The target is a DUF1330 domain-containing protein from Actinomycetes.

Target sequence: MAITLCVLLWAAEGEGETLGAYESDVLTLVPAHGGRVLQRVTNVAHTDDAAHGGVQPTEVQIIEMPDEDALAAYIADPARAGRLDVRERAVARTEILRVRPVD

Starting nanobody binder, numbered sequentially along its chain: DVQLVESGGGLVQPGGSLRLSCAASGFTGDIDLLGWFRQAPGKEREFIGAINLSIGKIFYAISEKGRFTISRDNSKNTLYLQMNSLRPEDTAVYYCAKLVWTFGTPDAEKVYWGQGTLVTVSS

Predicted complex (target, then binder):
């Protein structure tokens, strides 16, 4: 059964562009694991200061993976794992919800 | 709380073998990965391999073939890195790392690093 994720990302202070570039790189791996990036949006109200006290995310993504094994393989993809230092610098906070479409 | 303690580093001659240990404890998530990285002087940290603790599957970096083997003990609290046919270019600080992925919480993806253990391959 396919799983759908809502990913909310907060950039670290001054790292909004780094977060964007990092996410552009790692999201190319989603199709390699049988998934799809259904939507990727950036918050038009967000500033690059990131000092919002965690109120609003910088970026929101809706991602579909074919199953939990595919999700785990994406998370552990060697190309993604090799970029963990960049992620820790650029991403201050991540929230991930398992969601479904509303009919 | 997650704690990671590496051990087993030291000086070894080229062609030799060494086994590193990582004692891991603390919080577990919906997806837990436990793995090995290394960082040679002046270089970026390099992924070696990891185990998905939820399903027991081991995987390695694409570039890492045949000389290094990841295993765990029966208790599943200790991860090993067996390194064979060591070369001077394997000299690095070796880090144990845990990635915890938990749905529906703040900081849903967290990475924890050990302090590292130095491996020196030199005659």
């Amino acid at each position: 059964m396919a799983i759908t994720l809502c990913v909310l990302l907060w950039a670290a202070e001054g790292e909004g562009e780094t977060l964007g570039a990092y996410e552009s790189d790692v999201l190319t791996l989603v199709p390699a694991h049988g998934g799809r990036v259904l939507q990727r949006v950036t918050n038009v109200a967000h500033t690059d200061d990131a000092a919002h006290g965690g109120v609003q995310p910088t970026e929101v993504q809706i991602i579909e993976m074919p199953d939990e094994d595919a999700l785990a393989a994406y998370i552990a993809d060697p190309a993604r794992a090799g970029r963990l230092d960049v992620r820790e610098r650029a991403v201050a906070r991540t929230e991930i919800l398992r969601v479904r479409p509303v009919d | 709380d997650v704690q990671l303690v590496e051990s087993g580093g030291g000086l070894v001659q080229p062609g030799g073998s060494l086994r590193l240990s990582c004692a891991a404890s603390g919080f577990t998530g919906d997806i837990d990965l436990l793995g090995w990285f290394r960082q040679a002087p002046g270089k970026e940290r390099e992924f070696i391999g990891a185990i998905n603790l939820s399903i027991g599957k081991i995987f390695y970096a694409i570039s890492e073939k045949g000389r290094f083997t990841i295993s765990r003990d029966n208790s599943k609290n200790t991860l090993y890195l067996q390194m064979n046919s060591l070369r001077p270019e394997d000299t690095a600080v070796y880090y144990c790392a845990k990635l915890v992925w938990t749905f529906g919480t703040p900081d849903a993806e967290k990475v924890y690093w050990g302090q590292g253990t130095l491996v020196t391959v030199s005659s």

All structures and outcomes here are computed predictions, and none has been tested by experiment.

## Ile55 to Arg

In the binder's CDR2 loop, Ile55 only grazes the target's Asp69. What happens when it becomes arginine?

Prediction: The mutant scores above the starting design and becomes the current lead. Arg55 forms a salt bridge with Asp69. A hydrocarbon side chain has little to offer a carboxylate, so supplying a positive partner is the likely source of the gain.

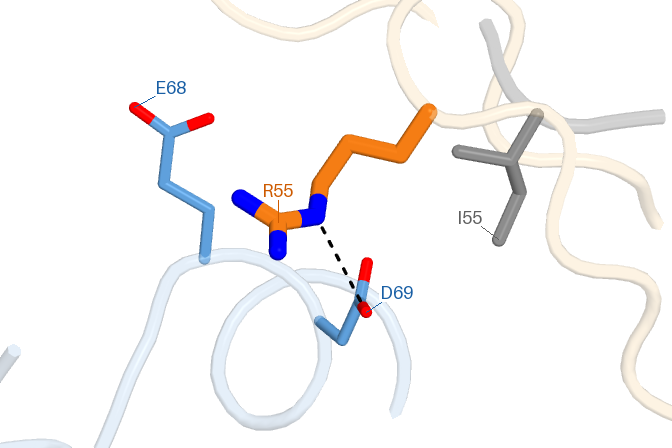
Ile55 to Arg, with the old side chain in gray, the new one in orange, and target residues Glu68 and Asp69 in blue. Throughout, dashed lines are the polar contacts of just the one model drawn; a bond that most other predictions lack is treated as absent in the text.

## Trp101 to Gln

Trp101, in the binder's CDR3, lies against a hydrophobic patch made of the target's Leu5, Leu71, Ile75 and Ile96. How does a smaller, polar glutamine fare there?

Prediction: It scores about level with the current lead, so tryptophan stays. Gln101 touches only Ile75, and the binder's Phe103 loses contact with target Leu5. The large ring apparently contributes less than its broad reach suggests.

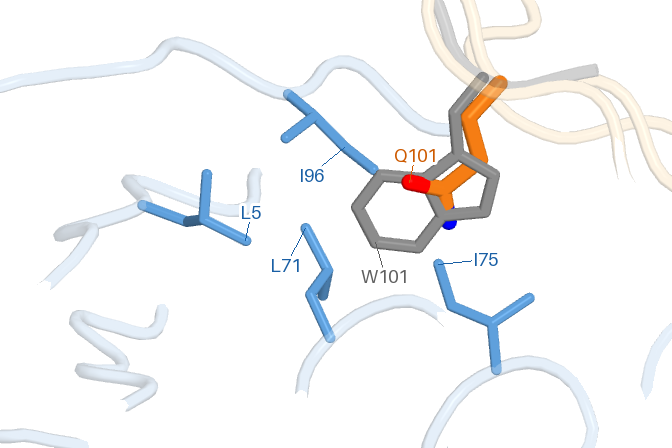
Trp101 to Gln, with target residues Leu5, Leu71, Ile75 and Ile96.

## Lys57 to Arg

The binder's Lys57, in CDR2, makes no lasting contact with the target. Does changing it to arginine matter?

Prediction: There is essentially no change, and lysine is retained. Arg57 finds no consistent partner either, so exchanging one positive side chain for another probably leaves the interface as it was.

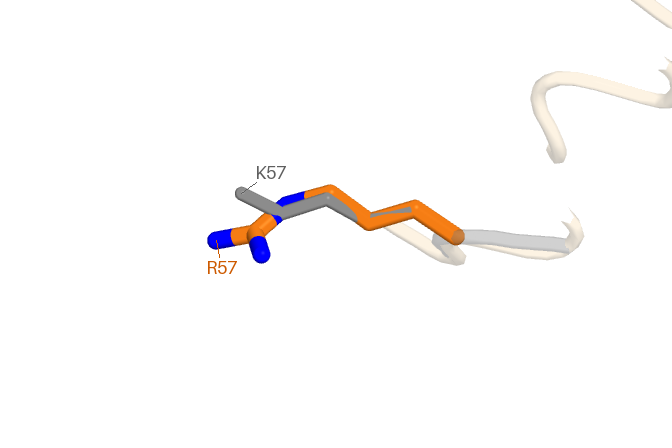
Lys57 to Arg, with the old binder overlaid on the new pose and no target residue near enough to draw.

## Ala108 to Glu

Ala108 in CDR3 shares a backbone hydrogen bond with the target's Thr94 and nestles against that residue, Glu95 and Ile96. What does glutamate do in its place?

Prediction: This mutant scores below the current lead and is set aside. Its placement on the target is too uncertain to describe new contacts. Glutamate may be too large for the space, or may be repelled by the target's Glu95.

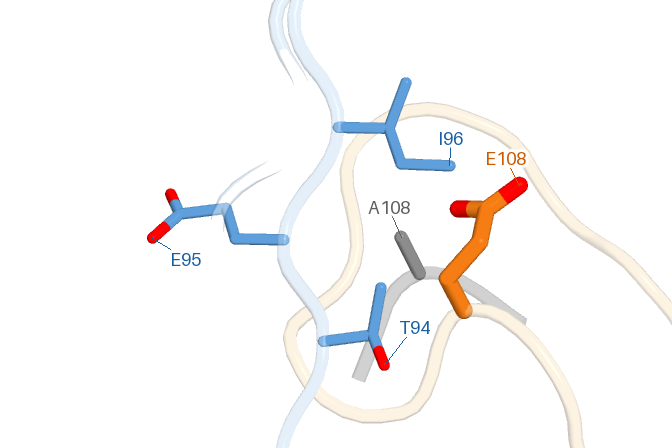
Ala108 to Glu, beside target residues Thr94, Glu95 and Ile96.

## Phe103 to Ile

The ring of Phe103 in CDR3 rests on the target's Leu5 and Ile96. What follows from replacing it with isoleucine, also hydrophobic but smaller and branched?

Prediction: Isoleucine scores far above the current lead and is carried forward. Ile103 keeps only the Ile96 contact, while the binder's Phe59 gains one with target Pro78. A compact side chain may fit this strand better and let the rest of the binder settle.

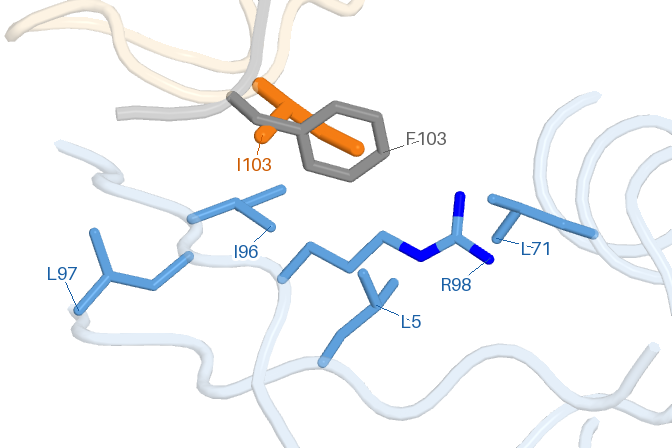
Phe103 to Ile, among target residues Leu5, Leu71, Ile96, Leu97 and Arg98.

## Gly104 to Phe

Next along CDR3, Gly104 pairs its backbone with that of the target's Ile96 through a hydrogen bond. How does the design respond to phenylalanine here?

Prediction: It scores below the current lead, and glycine stays. Phe104 reaches target Leu97 and Arg98, but the backbone bond disappears. Other contacts shift too, including the loss of a salt bridge from binder Arg45 to target Asp85. The ring probably displaces the loop, and its new contacts do not seem to compensate.

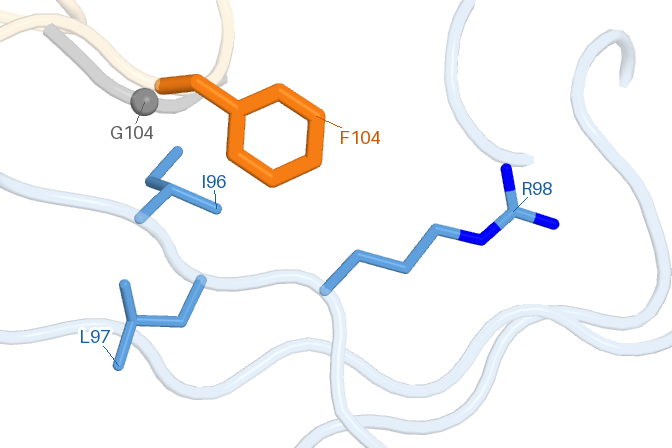
Gly104 to Phe, with target residues Ile96, Leu97 and Arg98.

## Glu109 to Gly

Glu109 in CDR3 forms salt bridges with the target's Arg80 and Arg87. It also lies against Arg87 and makes a backbone hydrogen bond to it. What if glycine takes its place?

Prediction: The mutant falls far below the current lead and is dropped. The backbone bond survives, but the salt bridges go, and nearby CDR3 residues lose contacts with target Arg93 and Glu95. The glutamate side chain appears to anchor this stretch of the loop.

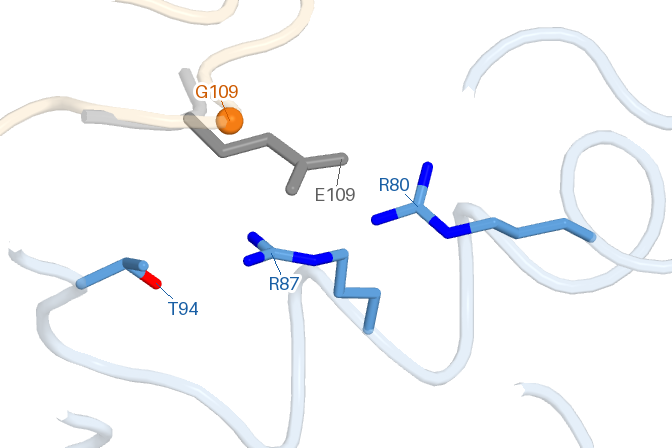
Glu109 to Gly, with target residues Arg80, Arg87 and Thr94.

## Phe59 to Leu

In CDR2, Phe59 leans on the target's Ala76 and Pro78. How does leucine compare?

Prediction: The two score about the same, and the current lead keeps phenylalanine. Leu59 touches the same residues, although binder Leu33 loses target Ile75 and binder Arg55 loses a salt bridge with target Glu68. This spot seems to accept a hydrophobic side chain with or without a ring.

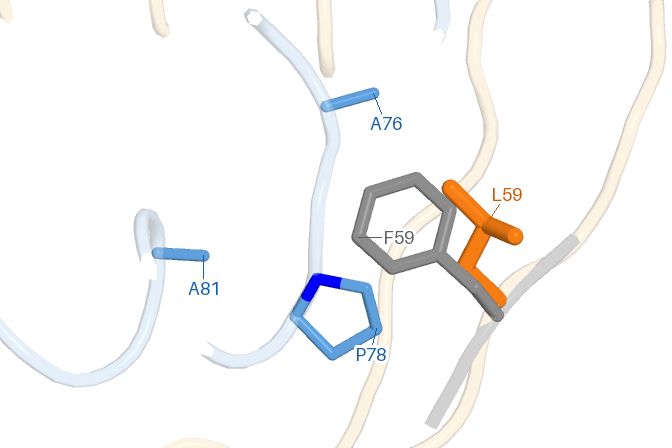
Phe59 to Leu, near target residues Ala76, Pro78 and Ala81.

## Glu109 to Ile

The binder's Glu109 pairs its charge with the target's Arg80 and Arg87. What is the effect of a hydrophobic isoleucine at this position?

Prediction: Isoleucine scores far below the current lead, so glutamate remains. Ile109 sits against target Arg87, Thr94 and Ile96 but cannot form salt bridges. Nonpolar contact is apparently no substitute for a well-placed carboxylate beside these arginines.

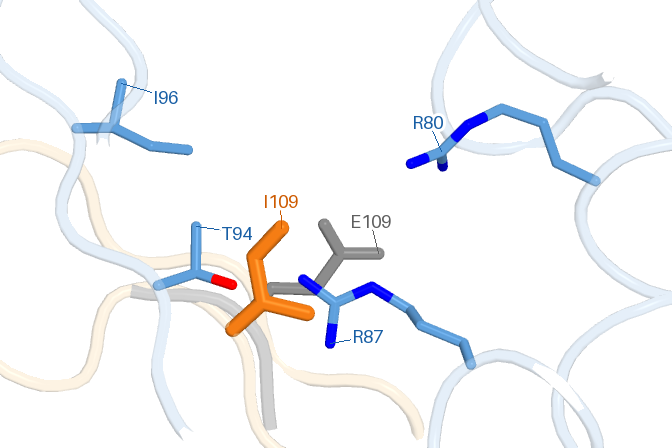
Glu109 to Ile, with target residues Arg80, Arg87, Thr94 and Ile96.

## Asn52 to Leu

Asn52 in CDR2 makes only glancing contact with the target's Ala72. What comes of swapping it for leucine, similar in size but nonpolar?

Prediction: Scoring above the current lead, this mutant takes over. Leu52 still only brushes Ala72, while binder Leu33 loses target Ile75 and binder Arg55 loses its bridge to target Glu68. The contacts do not explain the gain, though a nonpolar side chain may be a better neighbor for alanine.

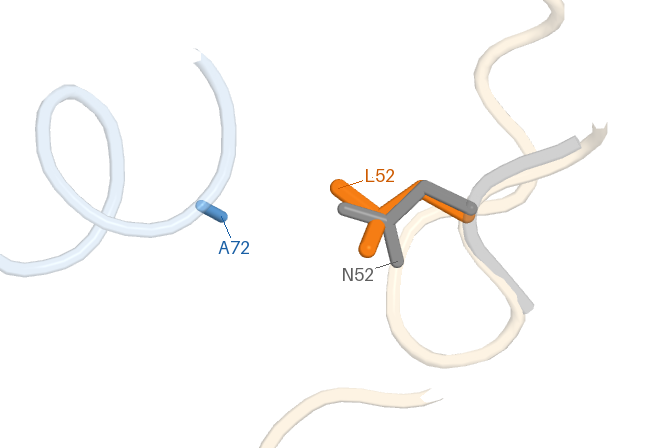
Asn52 to Leu, beside target residue Ala72.

## Thr105 to Arg

Thr105 in CDR3 lies just within reach of the target's Thr94 and Glu95. Does a long, positive arginine alter the result?

Prediction: The mutant is roughly even with the current lead and is not kept. Arg105 remains at the fringe of the same residues and forms no salt bridge with Glu95. An opposite charge nearby does not guarantee a pairing.

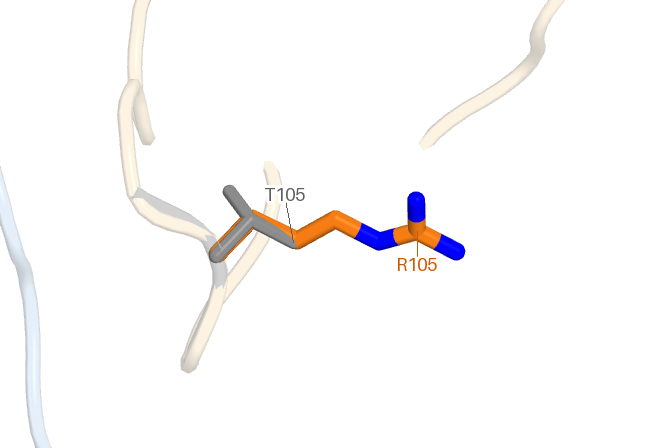
Thr105 to Arg, with no target residue close enough to be drawn.

## Trp101 to Val

The binder's Trp101 still spans the target's Leu5, Leu71, Ile75 and Ile96. Where does a mutant with a small, branched valine there stand?

Prediction: It scores above the current lead and replaces it. Val101 touches only Ile75, but binder Arg55 now lies against target Asp69 and Ala72, and binder Glu109 takes over from Ala108 in packing against target Thr94.

Less bulk may let the binder seat better. Glutamine made no difference here, which hints that nonpolar character also matters, but it was tested before binder positions 52 and 103 changed.

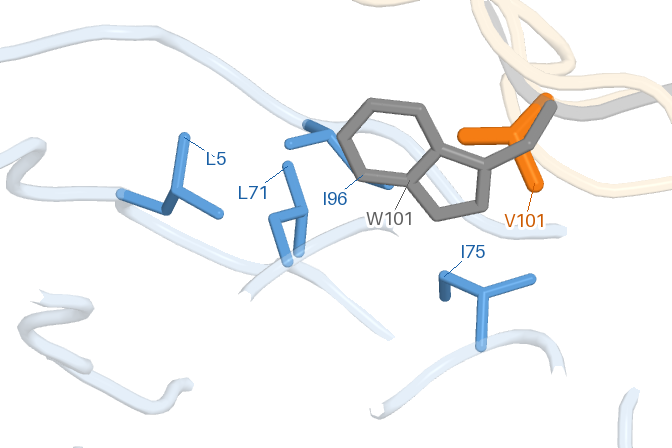
Trp101 to Val, with target residues Leu5, Leu71, Ile75 and Ile96.

## Ile103 to Phe

The binder's Ile103 touches the target's Ile96. With valine now at nearby position 101, what happens if phenylalanine returns to 103?

Prediction: The reversal scores below the current lead, and isoleucine stays. Phe103 reaches target Leu71, Ile96 and Arg98, but in CDR2, Leu52 loses target Ala76 and Arg55 loses target Ala72. Isoleucine is thus favored with either neighbor at 101, perhaps because the ring shifts how the whole binder sits.

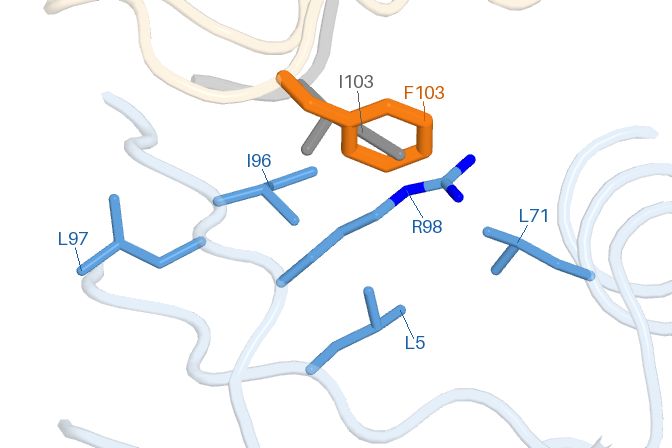
Ile103 to Phe, among target residues Leu5, Leu71, Ile96, Leu97 and Arg98.

## Leu34 to Met

Leu34 in the binder's CDR1 has no regular partner on the target. How does the more flexible methionine do?

Prediction: Methionine scores below the current lead and is not adopted. It has no regular partner either, yet binder Leu52 and Arg55 lose packing against target Ala76, Asp69 and Ala72, while binder Phe37 gains target Ala81. The effect is presumably indirect, perhaps through the way the nanobody supports its loops.

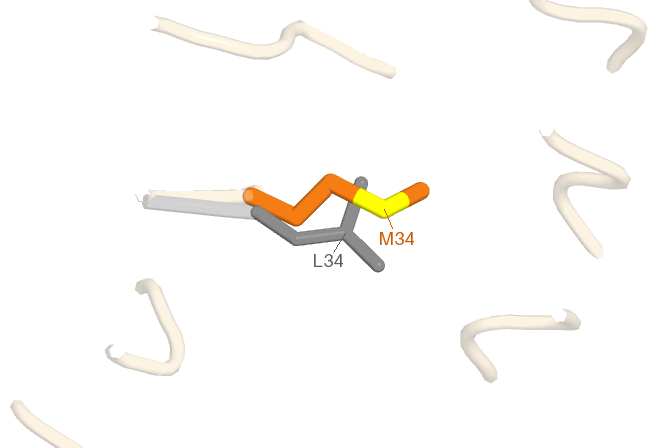
Leu34 to Met, with no target residue near enough to show.

## Pro106 to Asp

Pro106 in CDR3 makes a backbone hydrogen bond to the target's Arg93. What results from trading its rigid ring for a negative aspartate?

Prediction: The mutant scores on a par with the current lead, which keeps proline. Asp106 preserves the hydrogen bond without adding a salt bridge, and binder Ala108 regains packing against target Thr94. The backbone probably does the work at this position.

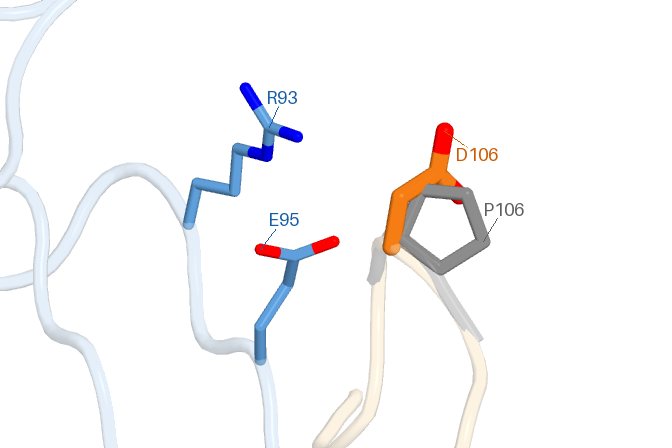
Pro106 to Asp, with target residues Arg93 and Glu95.

## Ile103 to Tyr

Ile103 of the binder sits against the target's Ile96. How does tyrosine, an aromatic ring tipped with a hydroxyl, compare?

Prediction: Tyrosine comes in below the current lead and is discarded. Like phenylalanine, it contacts target Leu71, Ile96 and Arg98. The binder's Leu99 and Trp113 gain contacts, but its Ile31, Phe47 and Leu52 lose theirs with target Ile75, Gly82 and Ala76, respectively. Again, a ring here seems to disturb the fit elsewhere.

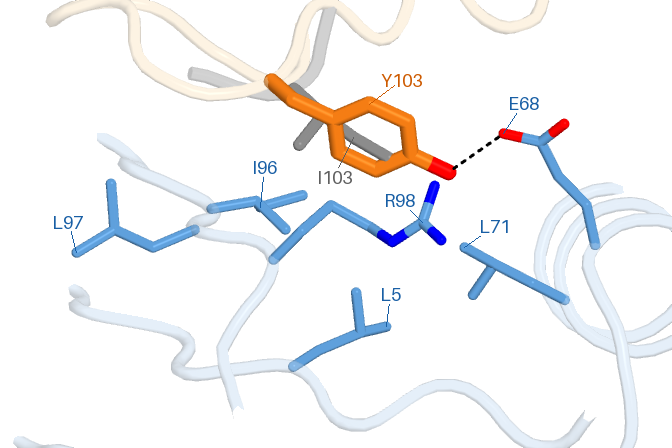
Ile103 to Tyr, with target residues including Leu71, Ile96 and Arg98.

## Val111 to Arg

Val111 in CDR3 rests against the target's Glu88. What does a positively charged arginine do here?

Prediction: It scores below the current lead, so valine is retained. Arg111 forms a salt bridge with Glu88 and touches target Leu84, but it also brings its charge close to target Arg87. Binder Phe47, Leu52 and Arg55 lose contacts as well. Repulsion and added bulk likely outweigh the new bridge.

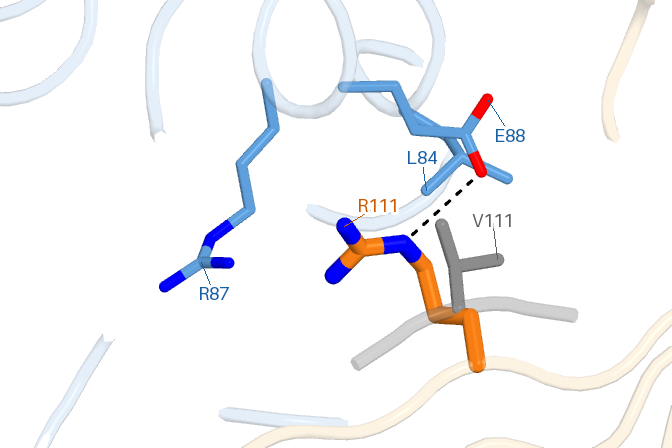
Val111 to Arg, with target residues Leu84, Arg87 and Glu88.

## Glu109 to Asp

The binder's Glu109 bridges to the target's Arg80 and Arg87 and lies against Arg87 and Thr94. What happens with aspartate, which has the same charge but is one carbon shorter?

Prediction: The mutant scores far below the current lead, and glutamate stays. Asp109 keeps the same salt bridges and packing partners, so its contacts do not explain the large drop. The shorter side chain may have to pull the loop out of position to reach them. Together with glycine and isoleucine, this suggests that both charge and length matter.

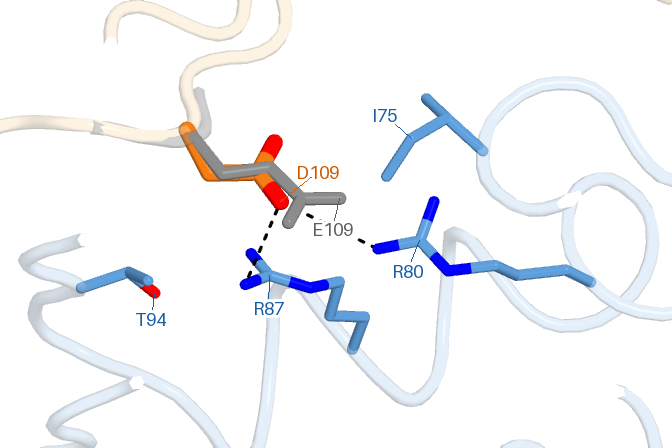
Glu109 to Asp, with target residues Ile75, Arg80, Arg87 and Thr94.

## What this target wants from a binder

The best design of the series combines Asn52 to Leu, Ile55 to Arg, Trp101 to Val and Phe103 to Ile. It scores far above the starting design, and its interface is predicted with confidence.

Final sequence: DVQLVESGGGLVQPGGSLRLSCAASGFTGDIDLLGWFRQAPGKEREFIGAILLSRGKIFYAISEKGRFTISRDNSKNTLYLQMNSLRPEDTAVYYCAKLVVTIGTPDAEKVYWGQGTLVTVSS

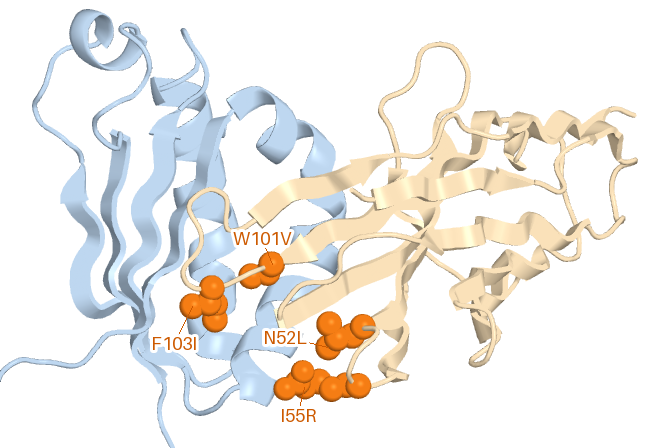
The whole final complex, with the target in pale blue, the binder in pale orange and the side chains that differ from the start as orange spheres.

The predictions favor a CDR3 that follows the target's strand from Arg93 to Ile96, held by backbone hydrogen bonds from binder Gly104, Pro106 and Ala108. Small residues are preferred at 104 and 108, while 105 and 106 tolerate the mutations tried. The clearest preference is for glutamate at binder position 109, facing target Arg80 and Arg87, where even aspartate falls far short.

Against target Ile75 and Ile96, compact hydrophobic side chains do best: valine at binder position 101 and isoleucine at 103. The binder's Ile31, Leu33, Phe37, Phe47, Leu52, Phe59 and Leu99 cover the nonpolar helical surface from target Leu71 to Leu84. At either end, binder Arg55 pairs with target Asp69, and binder Val111 and Trp113 meet target Glu88.

The predictions disfavor aromatic rings at binder positions 103 and 104, glutamate at 108, arginine at 111 and methionine in place of Leu34. Touching more of the target is a poor guide to predicted binding here, so a side chain is best judged by how the whole interface responds to it.